Mutations in an antibody Fv against a Chromobacterium DUF4115 domain-containing protein

The target is a DUF4115 domain-containing protein from Chromobacterium, possibly one domain of it: MDIGEGSAQILVKRDAGMVGSACDTRIYVNGKLRALLGAGEVVRLRSNPGSVVIGAEPNGAFCGGNLKEVAGVAGAEQEARFRVLIDQSASMSVVQTATD

The starting Fv, with heavy (HC) and light (LC) chains each numbered sequentially: VH: QITLKESGPTLVKPTQTLTLTCSFSGFSLTTTGVQVGWIRQPPGKALEWLALINYNDAKLHTTSLKTRLTISKDTSKNQVVLTMTNMDPVDTATYYCARDTDSLDESDDDRNIWGQGTTVTVSS VL: ELVLTQPPSVSAAPGQKVTISCSGSSSKVGDSKFSWYQQLPGTAPKLLIYDDNKRDSGIPDRFSGSKSGTSATLGITGLQTGDEADYYCGTFDGSGQEVVFGGGTELTVL

Predicted starting complex, target first:
Amino acid sequence: MDIGEGSAQILVKRDAGMVGSACDTRIYVNGKLRALLGAGEVVRLRSNPGSVVIGAEPNGAFCGGNLKEVAGVAGAEQEARFRVLIDQSASMSVVQTATD
Amino acid sequence: QITLKESGPTLVKPTQTLTLTCSFSGFSLTTTGVQVGWIRQPPGKALEWLALINYNDAKLHTTSLKTRLTISKDTSKNQVVLTMTNMDPVDTATYYCARDTDSLDESDDDRNIWGQGTTVTVSS
Amino acid sequence: ELVLTQPPSVSAAPGQKVTISCSGSSSKVGDSKFSWYQQLPGTAPKLLIYDDNKRDSGIPDRFSGSKSGTSATLGITGLQTGDEADYYCGTFDGSGQEVVFGGGTELTVL
């Protein structure tokens, strides 16, 4: 885990679904690998305030797959929240969410 | 040094259950990001991935064989076990286990290390 | 079901360059990352390339990988007789939740 630096806090949560459950998801902040998330896991990271790009992709040579990215905003006062979603068609996405 | 070695019977009869053990050293299957998979290769044919188990005991199985395959681990013995039911002559192959990892630890230079394989013949 | 198609064989002289293609049967493969493996005669496979274009540790830079659309390509320059092997591409098929390998390509160095 490399939580990074900066005054903005970022939360990334991966859905607990069964799709891809044995493959961890790599989490990138502005193109830098910061964490590996298993299904249902959560991580808190740091960045400079302002624009941020959160990336997610499956990990490993056996699980190497889809990189998905979302542009978001990381503010200094409130934690920016992102979720890694896997739908019933096995499509992965990453989104910024407003709800705590 | 990371090593993996497959062991088990080299000859089984049709309908029997095959149990293969992957014994490894130089890493632990308790380490975040580490996983062990099984792959087979029929003589003169392509690789076929079978199953995978990770450090959290999450598992994947190839769809075509999922009802026949069971994968498990014993982390205290540094072992992963593959069980395959109802063997048939078409299952004759060399069976490999392999470690796969994408660790945040930069000292882990080899992401993917295979055992030497064990050949299993299914014949009457 | 995802199928990865490779040419059955390729050949080139020592010192030359060769490319090996890997074509996916599904448009969804454009979102997948490819790995490449070398299997020398009588040995287990060895990872060369992961994440489309990243070399594994200790792999010389004359091996390269790229992806365009639904196809991946392994490039080998400065061919040596020790490069004679079977080469496999592989990727994770999210819809089936499984790894798929290509059919393999036999490289001969003449």

All structures and effects on binding here are computed, not measured, and reflect how a structure prediction model judges the interface.

The first mutant pairs HC T101→V with LC K54→D and ranks about the same as the starting design, which remains the incumbent. HC T101 only grazes target N59, and neither new residue keeps a steady contact. The aspartate removes a positive charge from beside target R26, which looks helpful in principle, while HC L104 loses its packing against target M1.

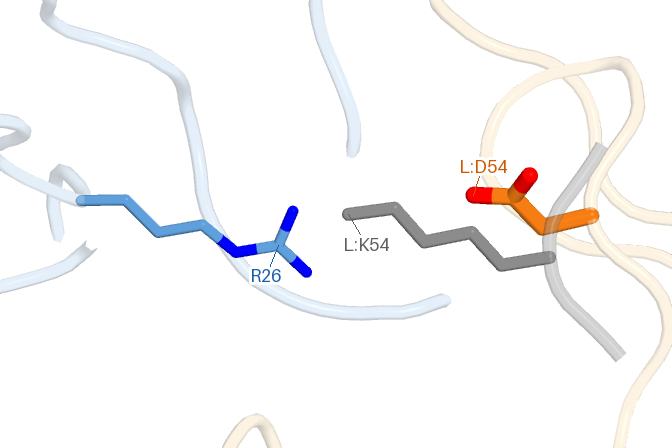
LC K54→D near target R26, with the old side chain gray, the new one orange and target residues blue. These views use one predicted model apiece and draw its polar contacts as dashes; some don't hold up in repeat predictions, and the text doesn't count them.

LC Y50→A leaves predicted affinity essentially unchanged and is not kept. This framework tyrosine just brushes target R26 and alanine has no stable contact, so the ring probably contributes little.

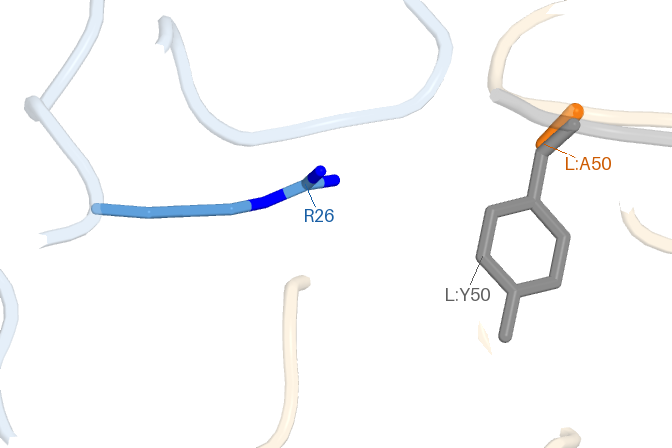
LC Y50→A beside target R26.

With HC D102→S in CDR-H3, the modelled interface holds level and the incumbent stays. Aspartate forms a salt bridge with target R26 and packs against R26 and N59, whereas serine hydrogen-bonds to N59. Either the new bond compensates or the salt bridge is worth little.

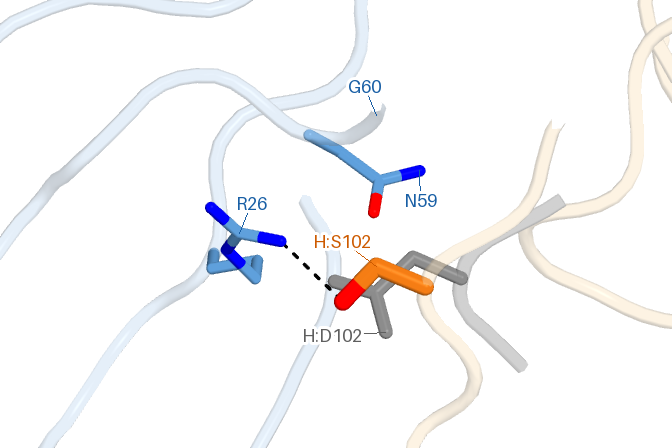
HC D102→S with target R26, N59 and G60.

HC A58→L, in CDR-H2, ranks worse and is dropped. Alanine rests against target A22, but with leucine the model cannot place the complex confidently. There may be too little room for a larger side chain, though no reliable contacts are available to confirm it.

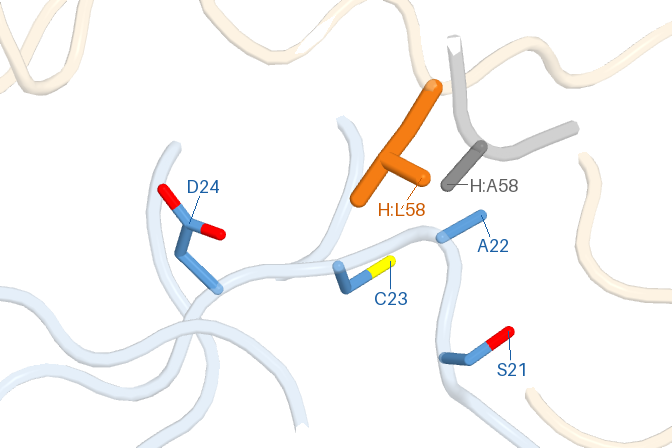
HC A58→L with target S21, A22, C23 and D24.

LC D31→G in CDR-L1 brings neither a predicted gain nor a loss, and is set aside. Aspartate has a salt bridge to target K68 and a backbone-to-backbone hydrogen bond with target N66; glycine merely skims target G65 and N66. Elsewhere, HC D102 trades its salt bridge with target R26 for hydrogen bonds to target N59 and G60. Neither ion pair appears essential.

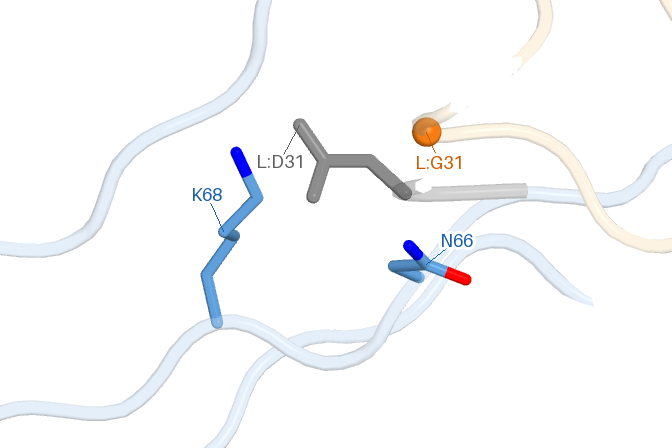
LC D31→G with target N66 and K68.

The mutant combining HC N112→L and LC D51→Y ranks alongside the incumbent and does not replace it. In CDR-H3, packing shifts from asparagine on target A61 to leucine on target F62. In CDR-L2, tyrosine hydrogen-bonds to the backbone of target P58, giving up both the aspartate's salt bridge to target R26 and its like-charge approach to target E57. These changes may offset one another.

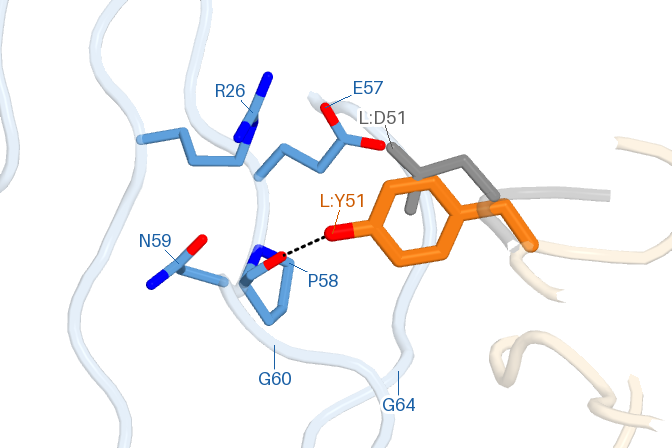
LC D51→Y among target R26, E57, P58, N59, G60 and G64.

Predicted affinity hardly moves with HC K59→V, so lysine stays. This CDR-H2 residue lightly touches target S21 and A22, and valine does the same with A22 alone, suggesting that the side chain matters little.

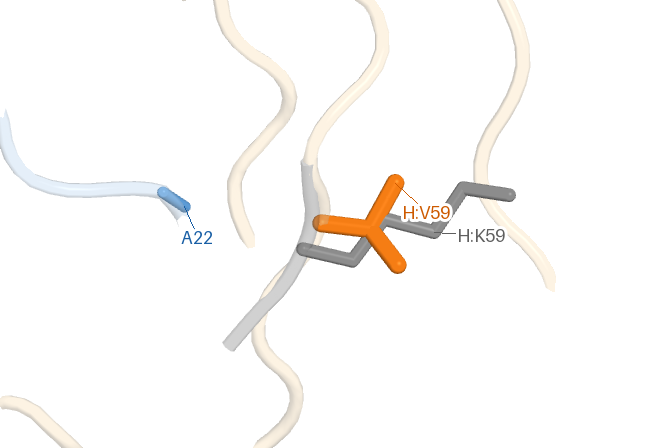
HC K59→V beside target A22.

LC G94→Q in CDR-L3 ranks better and becomes the incumbent. Glycine grazes target A90, while the longer glutamine also reaches target G64 and G65, still only lightly. HC D102 moves its packing from target R26 to L36 and gains a hydrogen bond to target N59, and LC D51 no longer sits close to target E57. The glutamine's own contacts do not clearly explain the gain.

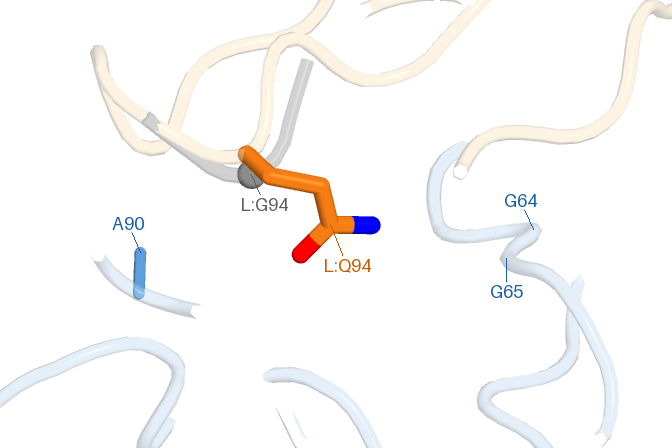
LC G94→Q with target G64, G65 and A90.

HC Q35→K together with HC A58→G gives a large predicted gain, and both mutations join the incumbent. In CDR-H1, glutamine has only marginal contact with target A22, F62 and C63. Lysine forms a salt bridge with target D24, hydrogen-bonds to target N59 and packs against C63, a plausible fit for a long side chain with a positive tip. Glycine loosens the alanine's packing on target S21 and A22 to a light touch. HC N54 replaces HC Y55 as a hydrogen-bond partner of target D24, and LC Y37 meets target F62. This mutant alone cannot divide the credit between its mutations.

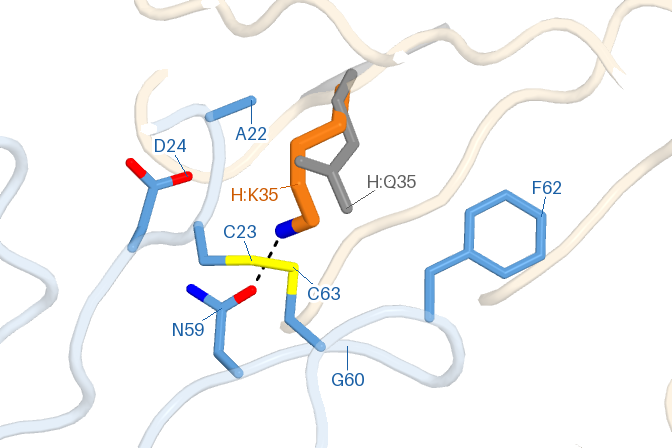
HC Q35→K among target A22, C23, D24, N59, G60, F62 and C63.

With HC N56→K in CDR-H2, the modelled interface deteriorates, so asparagine is retained. Lysine packs against target E41 and forms a salt bridge with it, but the asparagine's hydrogen bond to the backbone of target A39 disappears, as does the bond from HC N54 to target D24. The existing polar network seems to be worth more than the new ion pair.

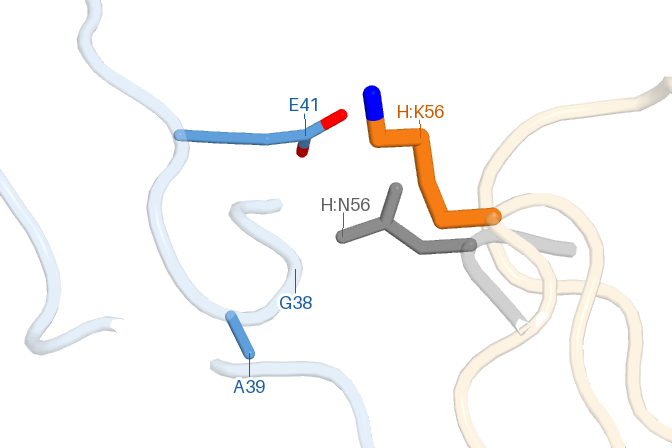
HC N56→K with target G38, A39 and E41.

LC G30→E combined with the reversion LC Q94→G ranks about level, and the incumbent keeps LC G30 and Q94. LC position 30 bonds to target N66 through its backbone with either residue. The reversion leaves only a faint contact with target A90, while LC D31 gains a hydrogen bond to N66. Either the glutamate compensates for losing glutamine, or glutamine matters less in this background.

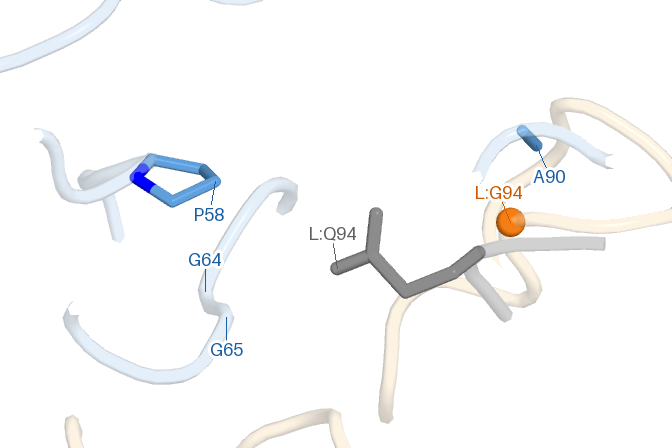
LC Q94→G with target P58, G64, G65 and A90.

On reverting HC K35→Q, predicted affinity decreases, and lysine stays. Glutamine offers a hydrogen bond to the backbone of target A22 in place of the lysine's contacts with target D24, N59 and C63. Because HC G58 is still present, this isolates a contribution from lysine, although it does not establish whether glycine also helps.

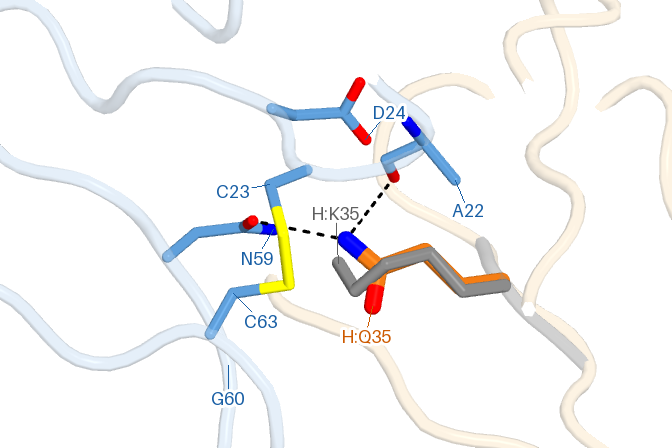
HC K35→Q among target A22, C23, D24, N59, G60 and C63.

LC F92→L in CDR-L3 makes no appreciable difference to the ranking and is not adopted. Both side chains lie against target C23 and C63, and leucine also reaches target P58, while LC F101 comes onto target F62. Hydrophobic bulk appears sufficient here without an aromatic ring.

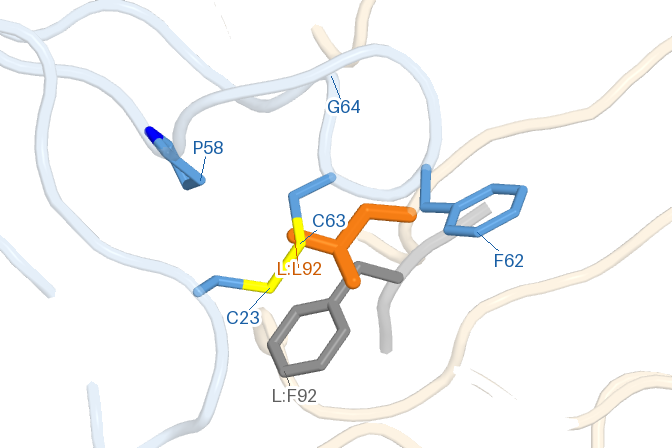
LC F92→L with target C23, P58, F62, C63 and G64.

HC D100→M with HC L104→I, both in CDR-H3, produces a predicted loss, and neither is carried forward. Methionine still touches target F62 but lacks the aspartate's hydrogen bonds to the backbone of target A61 and F62, and its packing on G60 and A61. Isoleucine keeps target L33, R34 and A35 but loses M1 and L36. HC L52 also comes away from target A22 and F62, and HC N54 loses its bond to target D24. The missing backbone bonds are a likely cause, but the mutations are not tested separately.

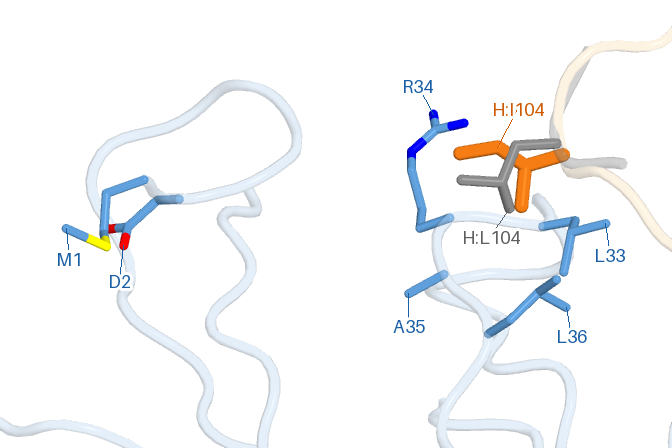
HC L104→I with target M1, D2, L33, R34, A35 and L36.

With LC D31→N, the modelled interface improves, and this mutant becomes the incumbent. Aspartate at this stage has a backbone-to-backbone hydrogen bond with target N66, whereas asparagine packs against that residue. LC S32 gains a hydrogen bond to the backbone of target G65, LC F92 reaches target F62 and HC T32 meets target E41, although HC N112, LC K33 and LC Y37 lose some packing. Since glycine here makes no difference in the starting background, removing the charge is probably not the whole explanation; a neutral amide may help the loop settle.

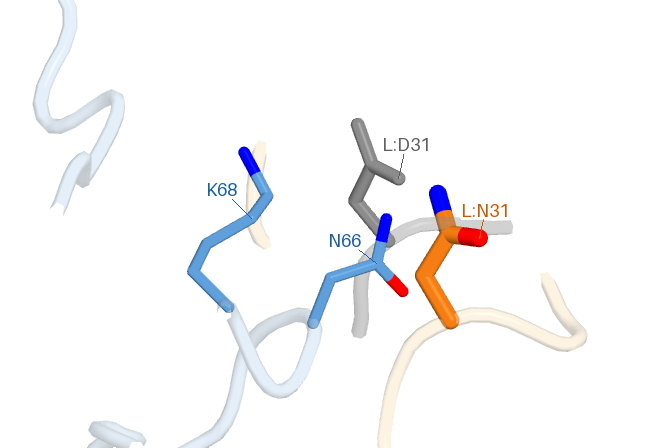
LC D31→N with target N66 and K68.

The best design carries HC Q35→K, HC A58→G, LC D31→N and LC G94→Q. It ranks far better than the start and has a confidently predicted interface: VH: QITLKESGPTLVKPTQTLTLTCSFSGFSLTTTGVKVGWIRQPPGKALEWLALINYNDGKLHTTSLKTRLTISKDTSKNQVVLTMTNMDPVDTATYYCARDTDSLDESDDDRNIWGQGTTVTVSS VL: ELVLTQPPSVSAAPGQKVTISCSGSSSKVGNSKFSWYQQLPGTAPKLLIYDDNKRDSGIPDRFSGSKSGTSATLGITGLQTGDEADYYCGTFDQSGQEVVFGGGTELTVL

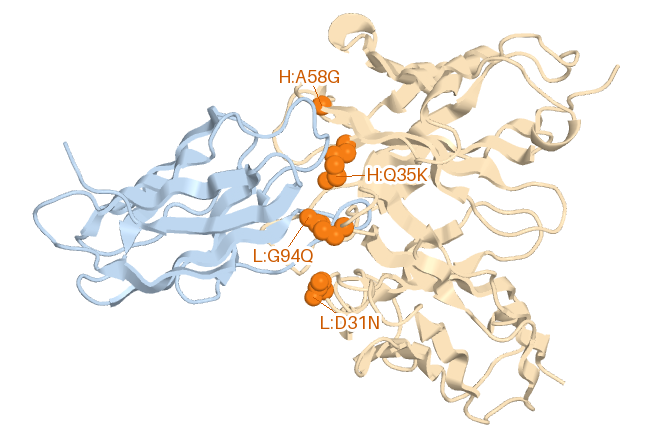
The whole final complex, with the target pale blue, the binder pale orange and side chains that differ from the start as orange spheres.

The predictions favor a binder that surrounds target F62 with nonpolar side chains, here HC I39, L52, A98 and W114 with LC F92 and V99. Of these only LC 92 is varied, and leucine serves about equally well. Alongside that pocket, they favor keeping HC D100, whose carboxylate bonds to the backbone of target A61 and F62, and HC L104, which lies along target L33 to A35, though the evidence covers the two only as a pair.

The clearest preference is for lysine at HC 35, near target D24, N59 and C63. In the final model it retains its N59 hydrogen bonds and C63 packing but not the D24 salt bridge, so reach and hydrogen bonding may matter as much as charge. The predictions also favor a small residue at HC 58, asparagine at HC 56 and LC 31 and, less certainly, glutamine at LC 94.

They argue against leucine at HC 58, lysine at HC 56, and methionine at HC 100 combined with isoleucine at HC 104. Salt bridges alone are a poor guide on this target: individual ones to target R26 and K68 can be lost at no evident predicted cost, and adding one to target E41 at the expense of hydrogen bonds comes with a predicted loss.